# An antibody Fv against regulatory protein zeste

The starting design is an antibody Fv, a paired heavy and light variable domain, set against regulatory protein zeste from Diabrotica virgifera virgifera. All structures and binding outcomes here come from computer prediction, and none has been measured experimentally.

Target sequence: MSKSVLNGTKIIILKEIRDKKAILFGSFSDKLTKKDKIECWKTVHQKSTSLGLVPPNKDWTYSRDVFWQNLKKTTMKKVDNRRKTGSGGGTDSKFTEMDN

Starting design: VH: EVQLQQSGTVLARPGASVKMSCKASGYDFIEHNMHWVKQRPGQGLEWIGTIDPFYGTTSYNQKFKGKAKLTAVTSASTAYMEVSSLTNEDSAVYYCTRISYSYDSYTTYWGQGTSVTVSS VL: DVLMTQTPLSLPVSLGDQASISCRSSQSLLDILGDNDLEWYLQKPGQSPKLLIYKASTRSSGVPDRFSGSGSGTDFTLKISRVEAEDLGVYYCFQDLYSYTFGGGTKLEIK

Backbone model:
């Protein structure tokens, strides 16, 4: 997979996670359970494997605990380098910056 | 602490079936897939298949399709494997095992194994 | 299917020796993230296998630093810098990029 195509498919997953952030990262409640979060992460995992970003044999926790953490860390390094003179936004701007 | 406790030794006759269990504790059973592995006496390890206890879906090594059947009972935190139409080739120790991932490491957990001996 | 070939099948050593075990896969185990999906397990006599190394070179928690893994793509090596009695048993390489395959095993035993 070329670097340009790989970056494009990573953006697709970043947008998917952003669109689902209320479930993936929200606080547990009557309306948001562990099963809801697991199901949502399994959906992200299935899409990540179909795009060739995660090996298909890995179980869904690989996407949450290895792939996403790696992607988040790499994206945050890029954001920090661009912010050497100044500010970024809050949590919502982190997802916007990850898109870039 | 994570533990995988497997059912006891089985002595079986050719043509019969055996159903063995793997009871999980120390974690939420639905959060992780469960794998099954075969080891014949004095031989290496073979992957049999995997079950996703959240959906009850399975994936098998082609060699074991139709030979092994994986199920799970989530209310009991227990995975099961049934091996059918037993022959001497099925005499082995069978393990259940789970992979756990974290950001910068992962760990595996193995049951103690279930010994199956098939004899006439 | 990915074939995993380990050499040697048996490796007799004296305590304190260096040991080296080879694993070759029929296909590259380098994934799109740049990780090699290759693990090493030790099975001591009468015990279940235990994870030693993952991603070809990363030691699992609690594994002594005398164990080291190296290699990429199709060729991998496990080294034990100074063999101790607790290291004896059968070593397996394992891949999980294309389904799941164990190598045939290498028995580490005392001369």
């Amino acid at each position: 997979m070329s670097k340009s195509v790989l970056n494009g498919t990573k953006i697709i997953i970043l947008k998917e996670i952003r669109d689902k952030k209320a479930i993936l990262f929200g606080s547990f409640s009557d309306k948001l359970t562990k099963k809801d979060k697991i199901e949502c992460w399994k959906t992200v995992h299935q899409k990540s494997t179909s795009l060739g970003l995660v090996p298909p044999n890995k179980d869904w926790t690989y996407s949450r605990d290895v792939f996403w953490q790696n992607l988040k860390k790499t994206t945050m390094k890029k954001v920090d380098n661009r912010r050497k003179t100044g500010s970024g936004g809050g949590t919502d701007s982190k997802f916007t910056e990850m898109d870039n | 602490e994570v533990q995988l406790q497997q059912s006891g030794t089985v002595l079986a006759r050719p043509g019969a079936s055996v159903k063995m269990s793997c009871k999980a504790s120390g974690y939420d059973f639905i959060e992780h897939n469960m794998h099954w592995v075969k080891q014949r006496p004095g031989q290496g390890l073979e992957w049999i298949g995997t079950i996703d206890p959240f959906y009850g879906t399975t994936s098998y090594n082609q060699k074991f399709k139709g030979k092994a059947k994986l199920t799970a009972v989530t209310s009991a935190s227990t995975a099961y494997m049934e091996v059918s139409s037993l022959t001497n080739e099925d005499s082995a120790v069978y393990y259940c095992t789970r992979i756990s991932y974290s950001y910068d490491s992962y760990t595996t957990y193995w049951g103690q194994g279930t010994s199956v001996t098939v004899s006439s | 299917d990915v074939l995993m070939t380990q050499t040697p099948l048996s490796l007799p050593v004296s305590l304190g020796d260096q040991a080296s075990i080879s694993c070759r896969s029929s296909q590259s185990l380098l994934d799109i993230l740049g990780d090699n999906d290759l693990e090493w397990y030790l099975q001591k006599p009468g015990q279940s296998p235990k994870l030693l190394i993952y991603k070809a070179s990363t030691r699992s928690s609690g594994v002594p630093d005398r164990f080291s893994g190296s290699g990429s793509g199709t060729d991998f090596t496990l080294k034990i810098s100074r063999v101790e009695a607790e290291d004896l048993g059968v070593y397996y390489c394992f891949q999980d990029l294309y389904s799941y395959t164990f190598g045939g095993g290498t028995k580490l035993e005392i001369k």

Residues are numbered sequentially along each chain, without an antibody numbering scheme. The heavy chain's first two binding loops, CDR-H1 and CDR-H2, lie along a target helix bearing Lys34, Lys35, Ile38 and Lys42. CDR-H3 meets the helical stretch from target Tyr62 to Gln69. The light chain's CDR-L1 and CDR-L3 gather around the target loop running from Gly52 to Asp59.

Each variant is made from the running best, initially the starting design, and compared with it.

## Aromatic contacts and the target loop

The first variant changes heavy tyrosine 101 to serine, light isoleucine 32 to glutamate and light leucine 33 to phenylalanine. Heavy Tyr101 rests on target Lys58, Tyr62 and Val66, light Ile32 on Met1 and Leu53, and light Leu33 on Phe67. The result is a predicted loss, with no reliable placement on the target. Removing a ring and putting charge beside nonpolar residues could both be costly.

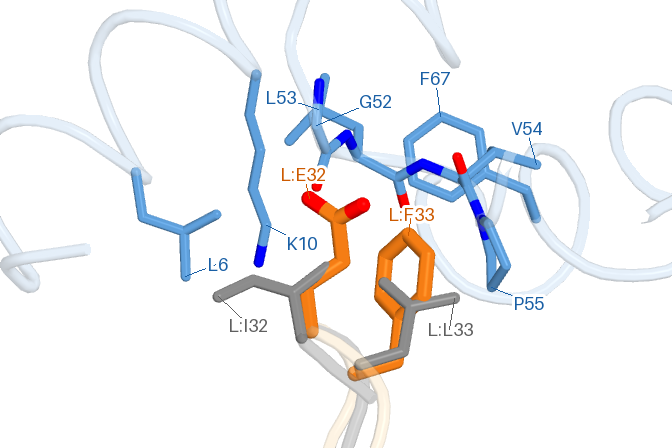
Light Leu33 to Phe and Ile32 to Glu, overlaid on the earlier pose near target Leu53 and Phe67, with old side chains gray, new ones orange and target residues blue. Dashes in these pictures mark polar contacts in a single prediction; the discussion ignores those that don't recur across predictions.

Next come heavy phenylalanine 54 to tyrosine, heavy serine 102 to leucine and light aspartate 37 to proline. Heavy Phe54 lies across target Lys35, Ile38, Glu39 and Lys42, heavy Ser102 grazes Asp65 and Val66, and light Asp37 forms a salt bridge with Lys58. This variant is predicted to bind more weakly, and its pose is uncertain. Proline may distort CDR-L1, though either heavy change could also be responsible.

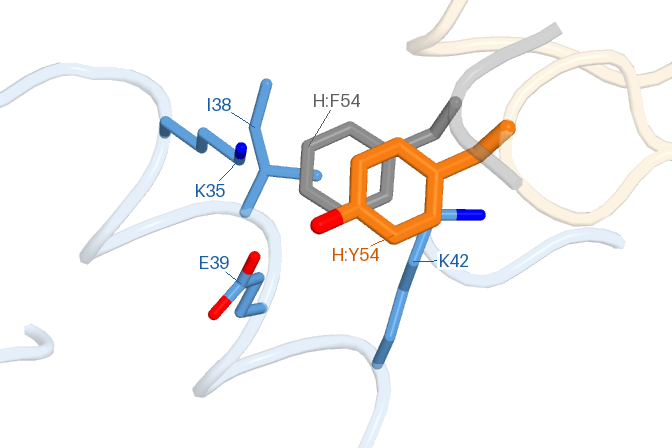
Heavy Phe54 to Tyr, beside target Lys35, Ile38, Glu39 and Lys42.

In CDR-L3, light aspartate 96 to tryptophan is paired with light serine 99 to asparagine. Both original residues make backbone hydrogen bonds to target Asn57, and light Asp96 also pairs with Lys58. A large predicted loss follows, without a dependable pose. Replacing a small acid with a bulky ring plausibly removes charge pairing and crowds the loop.

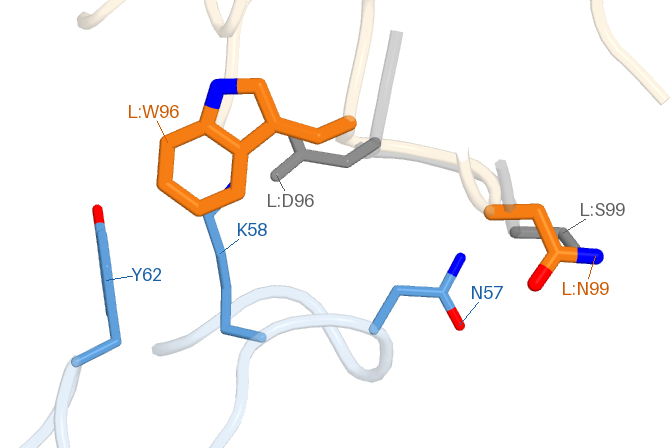
Light Asp96 to Trp and Ser99 to Asn, near target Asn57 and Lys58.

Another variant combines light aspartate 31 to arginine with light tyrosine 100 to phenylalanine. Light Asp31 touches target Pro55, while light Tyr100 leans on Asn57 and hydrogen bonds to its backbone. Predicted binding weakens, and the model cannot settle the complex. Phenylalanine lacks the hydroxyl for that bond, and arginine may be unwelcome near a lysine-rich surface.

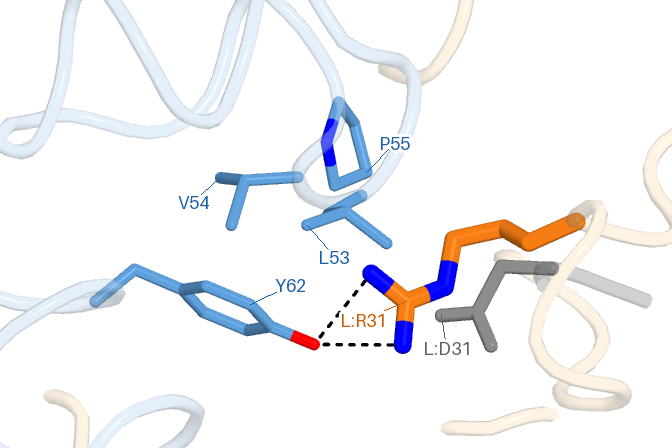
Light Asp31 to Arg, near target Leu53, Val54 and Pro55.

Heavy glutamate 31 to isoleucine comes with heavy tyrosine 101 to histidine. Heavy Glu31 has a salt bridge to target Lys34 and a backbone hydrogen bond to Trp60, and heavy Tyr101 covers Lys58, Tyr62 and Val66. Together they give a predicted loss and no trustworthy pose. Isoleucine cannot pair with lysine, and histidine offers less nonpolar surface than tyrosine, so either may contribute.

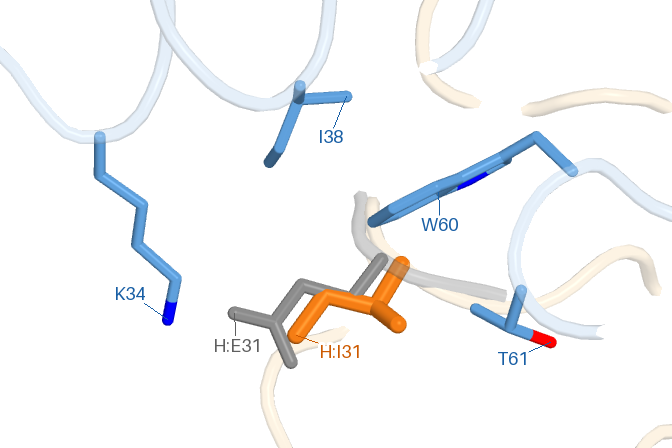
Heavy Glu31 to Ile, near target Lys34, Ile38 and Trp60.

The next changes are heavy tyrosine 101 to phenylalanine, light isoleucine 32 to phenylalanine and light aspartate 96 to tyrosine. They alter, respectively, the ring against target Tyr62 and Val66, the contact with Met1 and Leu53, and a salt bridge to Lys58. The variant is predicted to bind much more weakly, with its position unresolved. Both aromatic replacements of light Asp96 accompany large predicted losses, which suggests the acid matters, although neither is tested alone.

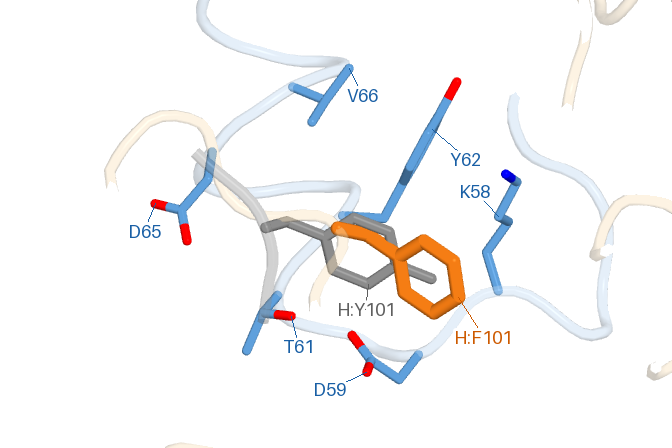
Heavy Tyr101 to Phe, among target Lys58, Tyr62 and Val66.

## Aspartates facing target Lys34 and Lys58

A single change takes heavy aspartate 28 to histidine in CDR-H1, where the aspartate forms a salt bridge with target Lys34. The predicted loss is large, and no convincing pose emerges. Histidine is mostly neutral at physiological pH, so the likely cause is the missing negative charge.

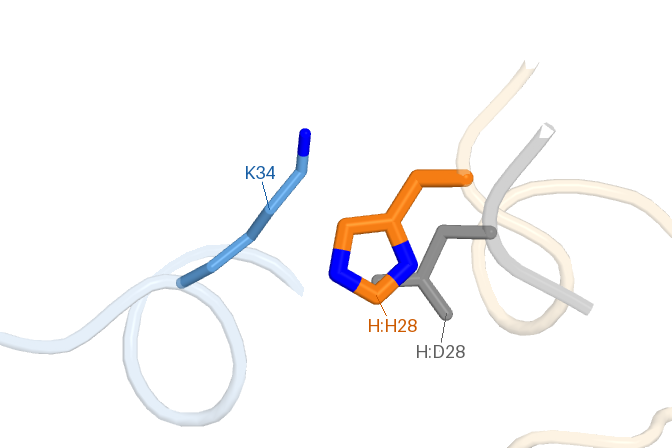
Heavy Asp28 to His, next to target Lys34.

Heavy aspartate 28 to glycine is then tried with light aspartate 35 to glutamate. The heavy aspartate is the same partner of target Lys34, while the light one only brushes Tyr62. This pair is predicted to bind more weakly, again with an uncertain placement. Glycine also removes the salt bridge, consistent with a need for an acid here.

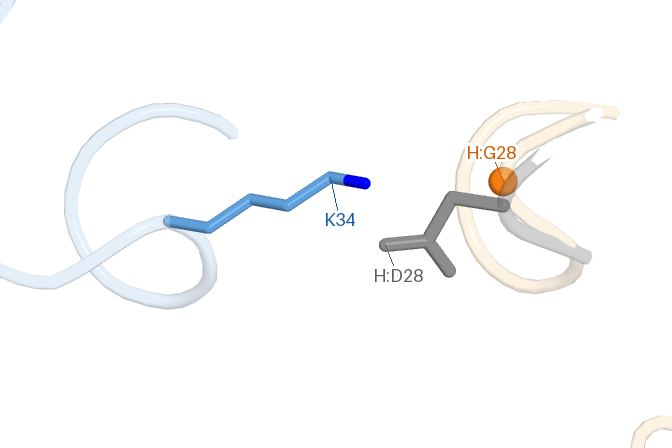
Heavy Asp28 to Gly, next to target Lys34.

In CDR-L1, light aspartate 37 to histidine replaces a salt-bridge partner of target Lys58. It brings a predicted gain and becomes the running best. Light His37 hydrogen bonds to Lys58 and packs against it, Pro55 and Tyr62. Nearby, light Leu33 gains target Leu6, while light Asp31 loses Pro55 and light Ile32 loses Leu53. The ring probably helps by adding packing while keeping a polar link, and light Asp96 is still available to balance the lysine's charge.

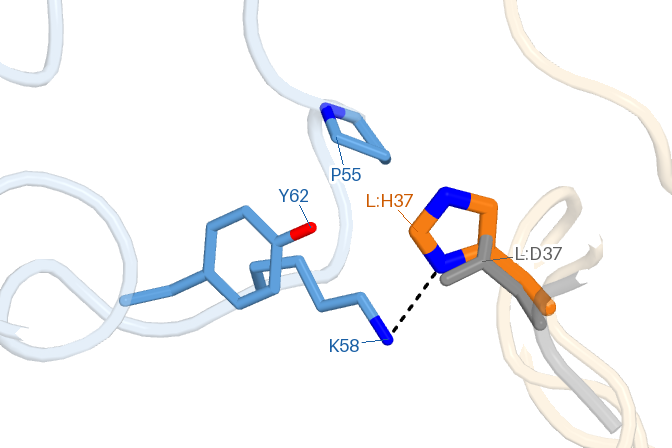
Light Asp37 to His, among target Pro55, Lys58 and Tyr62.

## The rim and the CDR-H3 contacts

Light isoleucine 32 to valine is combined with light tyrosine 98 to glutamine. Light Ile32 now rests on target Met1, and light Tyr98 has only glancing contact with Asn57. The variant is predicted to bind more tightly, so both changes are carried forward. Light Val32 sits against target Leu53 instead, while light Gln98 remains marginal. A compact nonpolar side chain may fit this patch better, but the two effects cannot be separated.

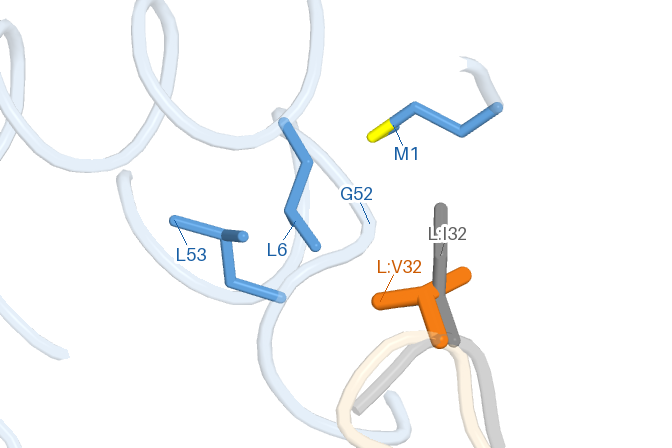
Light Ile32 to Val, near target Met1, Leu6 and Leu53.

The following variant changes heavy aspartate 52 to phenylalanine and heavy tyrosine 103 to glutamine. Heavy Asp52 pairs with target Lys42. Heavy Tyr103 lies along Gln69, Asn70 and Lys73, hydrogen bonds to Lys73, and links backbone to backbone with Asp65. Predicted binding falls sharply, leaving no reliable pose. Giving up a salt bridge and a broad ring contact together is a plausible cause.

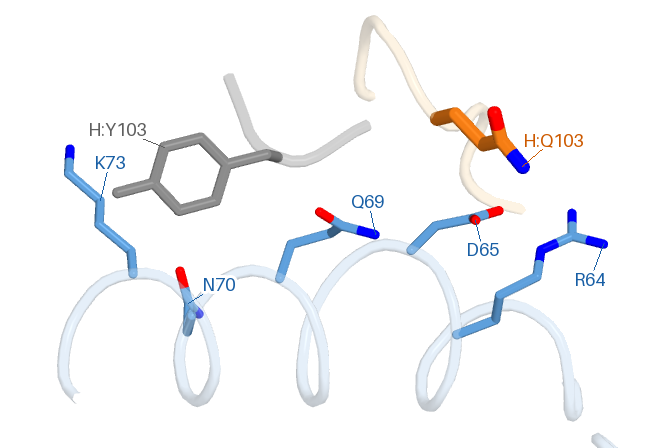
Heavy Tyr103 to Gln, overlaid on the earlier pose beside target Asp65, Gln69, Asn70 and Lys73.

Heavy histidine 32 to tyrosine joins light leucine 97 to tyrosine and light serine 99 to isoleucine. Heavy His32 skims target Thr61, light Leu97 rests on Pro55, and light Ser99 makes its backbone bond to Asn57. A predicted gain makes this the running best. Heavy Tyr32 packs against Thr61, and both light positions keep their contacts. Heavy Asp28 adds packing on target Lys34, and heavy Glu31 on Ile38 and Trp60. CDR-H1 may be seated more snugly, and aromatic rings often suit proline, but no single change can claim the credit.

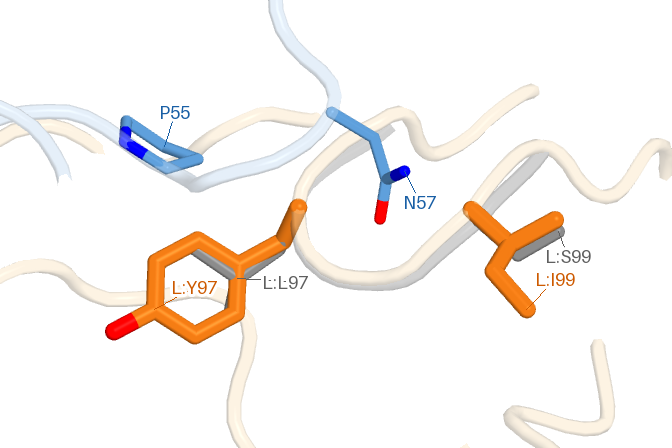
Light Leu97 to Tyr and Ser99 to Ile, beside target Pro55 and Asn57.

Next, heavy tyrosine 106 to leucine accompanies light isoleucine 99 to threonine. Heavy Tyr106 touches target Val66, and light Ile99 bonds to Asn57 through its backbone. The outcome is a large predicted loss. Light Thr99 keeps that bond, but heavy Leu106 makes no consistent target contact. Heavy His35 loses a hydrogen bond to target Asp59, and light Asp96 stops packing on Lys58. The heavy tyrosine may support the wider interface, though threonine could share the blame.

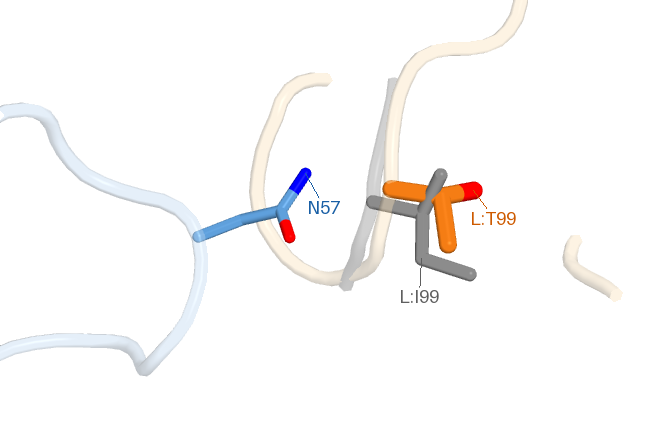
Light Ile99 to Thr, beside target Asn57.

Heavy aspartate 52 to serine and heavy tyrosine 103 to serine revisit the partner of target Lys42 and the ring along Gln69, Asn70 and Lys73. This design is predicted to bind far more weakly and cannot be placed with confidence. Serine supplies neither charge nor a broad surface. As these positions only ever change together, either or both may be important.

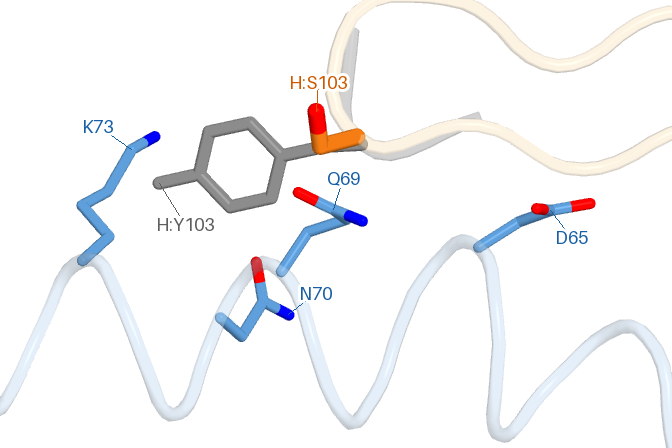
Heavy Tyr103 to Ser, near target Asp65, Gln69, Asn70 and Lys73.

## Around target Asn57 and Trp60

Light tyrosine 100 to proline alters the residue that packs on target Asn57 and hydrogen bonds to its backbone. It yields a predicted loss. Proline still touches Asn57 but lacks the bond. Light Tyr97 gains contact with Pro56 and a backbone bond to Asn57, yet heavy Asn33 and His35 lose their hydrogen bonds to Asp59. The tyrosine hydroxyl, also absent in the phenylalanine variant, may help hold the target loop between the chains.

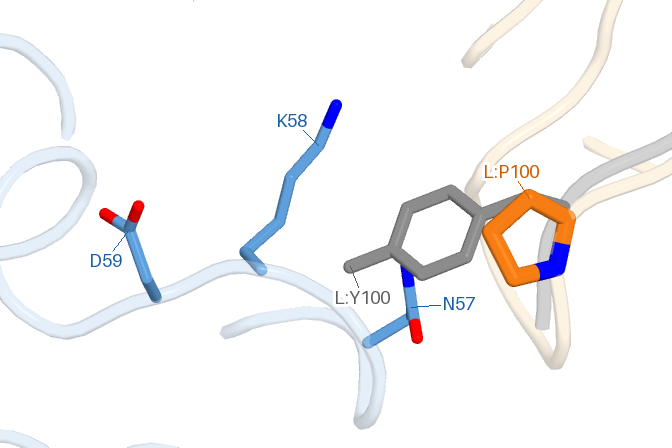
Light Tyr100 to Pro, near target Asn57, Lys58 and Asp59.

Heavy glutamate 31 to aspartate shortens a side chain that now forms salt bridges with target Lys34 and Arg64 and packs on Ile38 and Trp60. Binding is predicted to be much weaker. Aspartate keeps Lys34 and Trp60 but misses Arg64 and Ile38. Heavy Tyr101 gains contact with Lys58, while heavy Ile30 leaves Lys35 and heavy Asn33 and His35 lose their bonds to Asp59. Reach, as well as charge, appears to matter here.

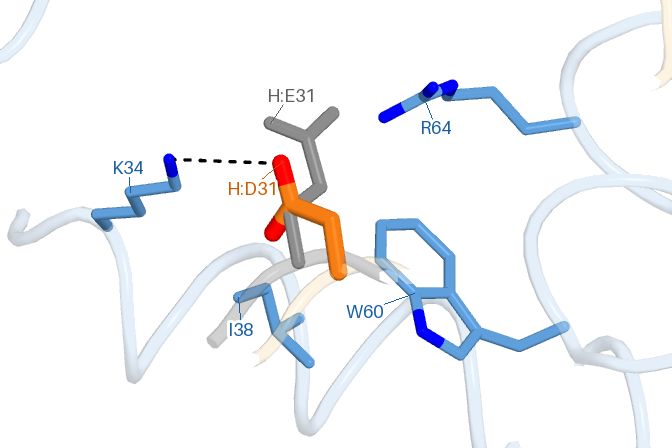
Heavy Glu31 to Asp, among target Lys34, Ile38, Trp60 and Arg64.

## What the target wants

The best design overall carries heavy Tyr32 and light Val32, His37, Tyr97, Gln98 and Ile99. It is predicted to bind much more tightly than the start, with a confidently modelled interface.

Final design: VH: EVQLQQSGTVLARPGASVKMSCKASGYDFIEYNMHWVKQRPGQGLEWIGTIDPFYGTTSYNQKFKGKAKLTAVTSASTAYMEVSSLTNEDSAVYYCTRISYSYDSYTTYWGQGTSVTVSS VL: DVLMTQTPLSLPVSLGDQASISCRSSQSLLDVLGDNHLEWYLQKPGQSPKLLIYKASTRSSGVPDRFSGSGSGTDFTLKISRVEAEDLGVYYCFQDYQIYTFGGGTKLEIK

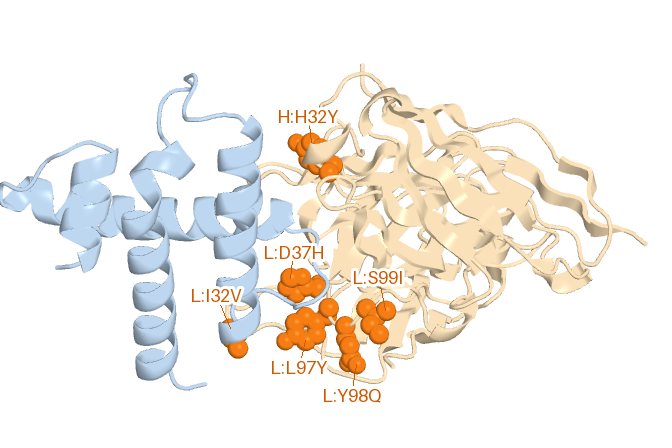
The whole final complex, with the target pale blue, the binder pale orange and side chains that differ from the start as orange spheres.

The predictions favor acids facing the target's basic residues: heavy Asp28 at Lys34 and the longer heavy Glu31 reaching both Lys34 and Arg64. Heavy Asp52 at Lys42 and light Asp96 at Lys58 also look worth keeping, on evidence from combined changes.

Along the target loop, they favor side chains that both pack and hydrogen bond, namely light His37 at Lys58 and light Tyr100 at Asn57, with polar heavy Asn33 and His35 holding Asp59. Less certainly, they favor rings at heavy 32, 54, 101, 103 and 106 against the helices and at light 97 against Pro55, plus modest nonpolar side chains at light 32 and 33 for target Leu6, Leu53 and Phe67.

By these predictions, a designer should avoid removing the acid at heavy 28, shortening heavy Glu31 or losing the hydroxyl of light Tyr100, and be wary of bulky rings at light 96 or shrinking the CDR-H3 tyrosines.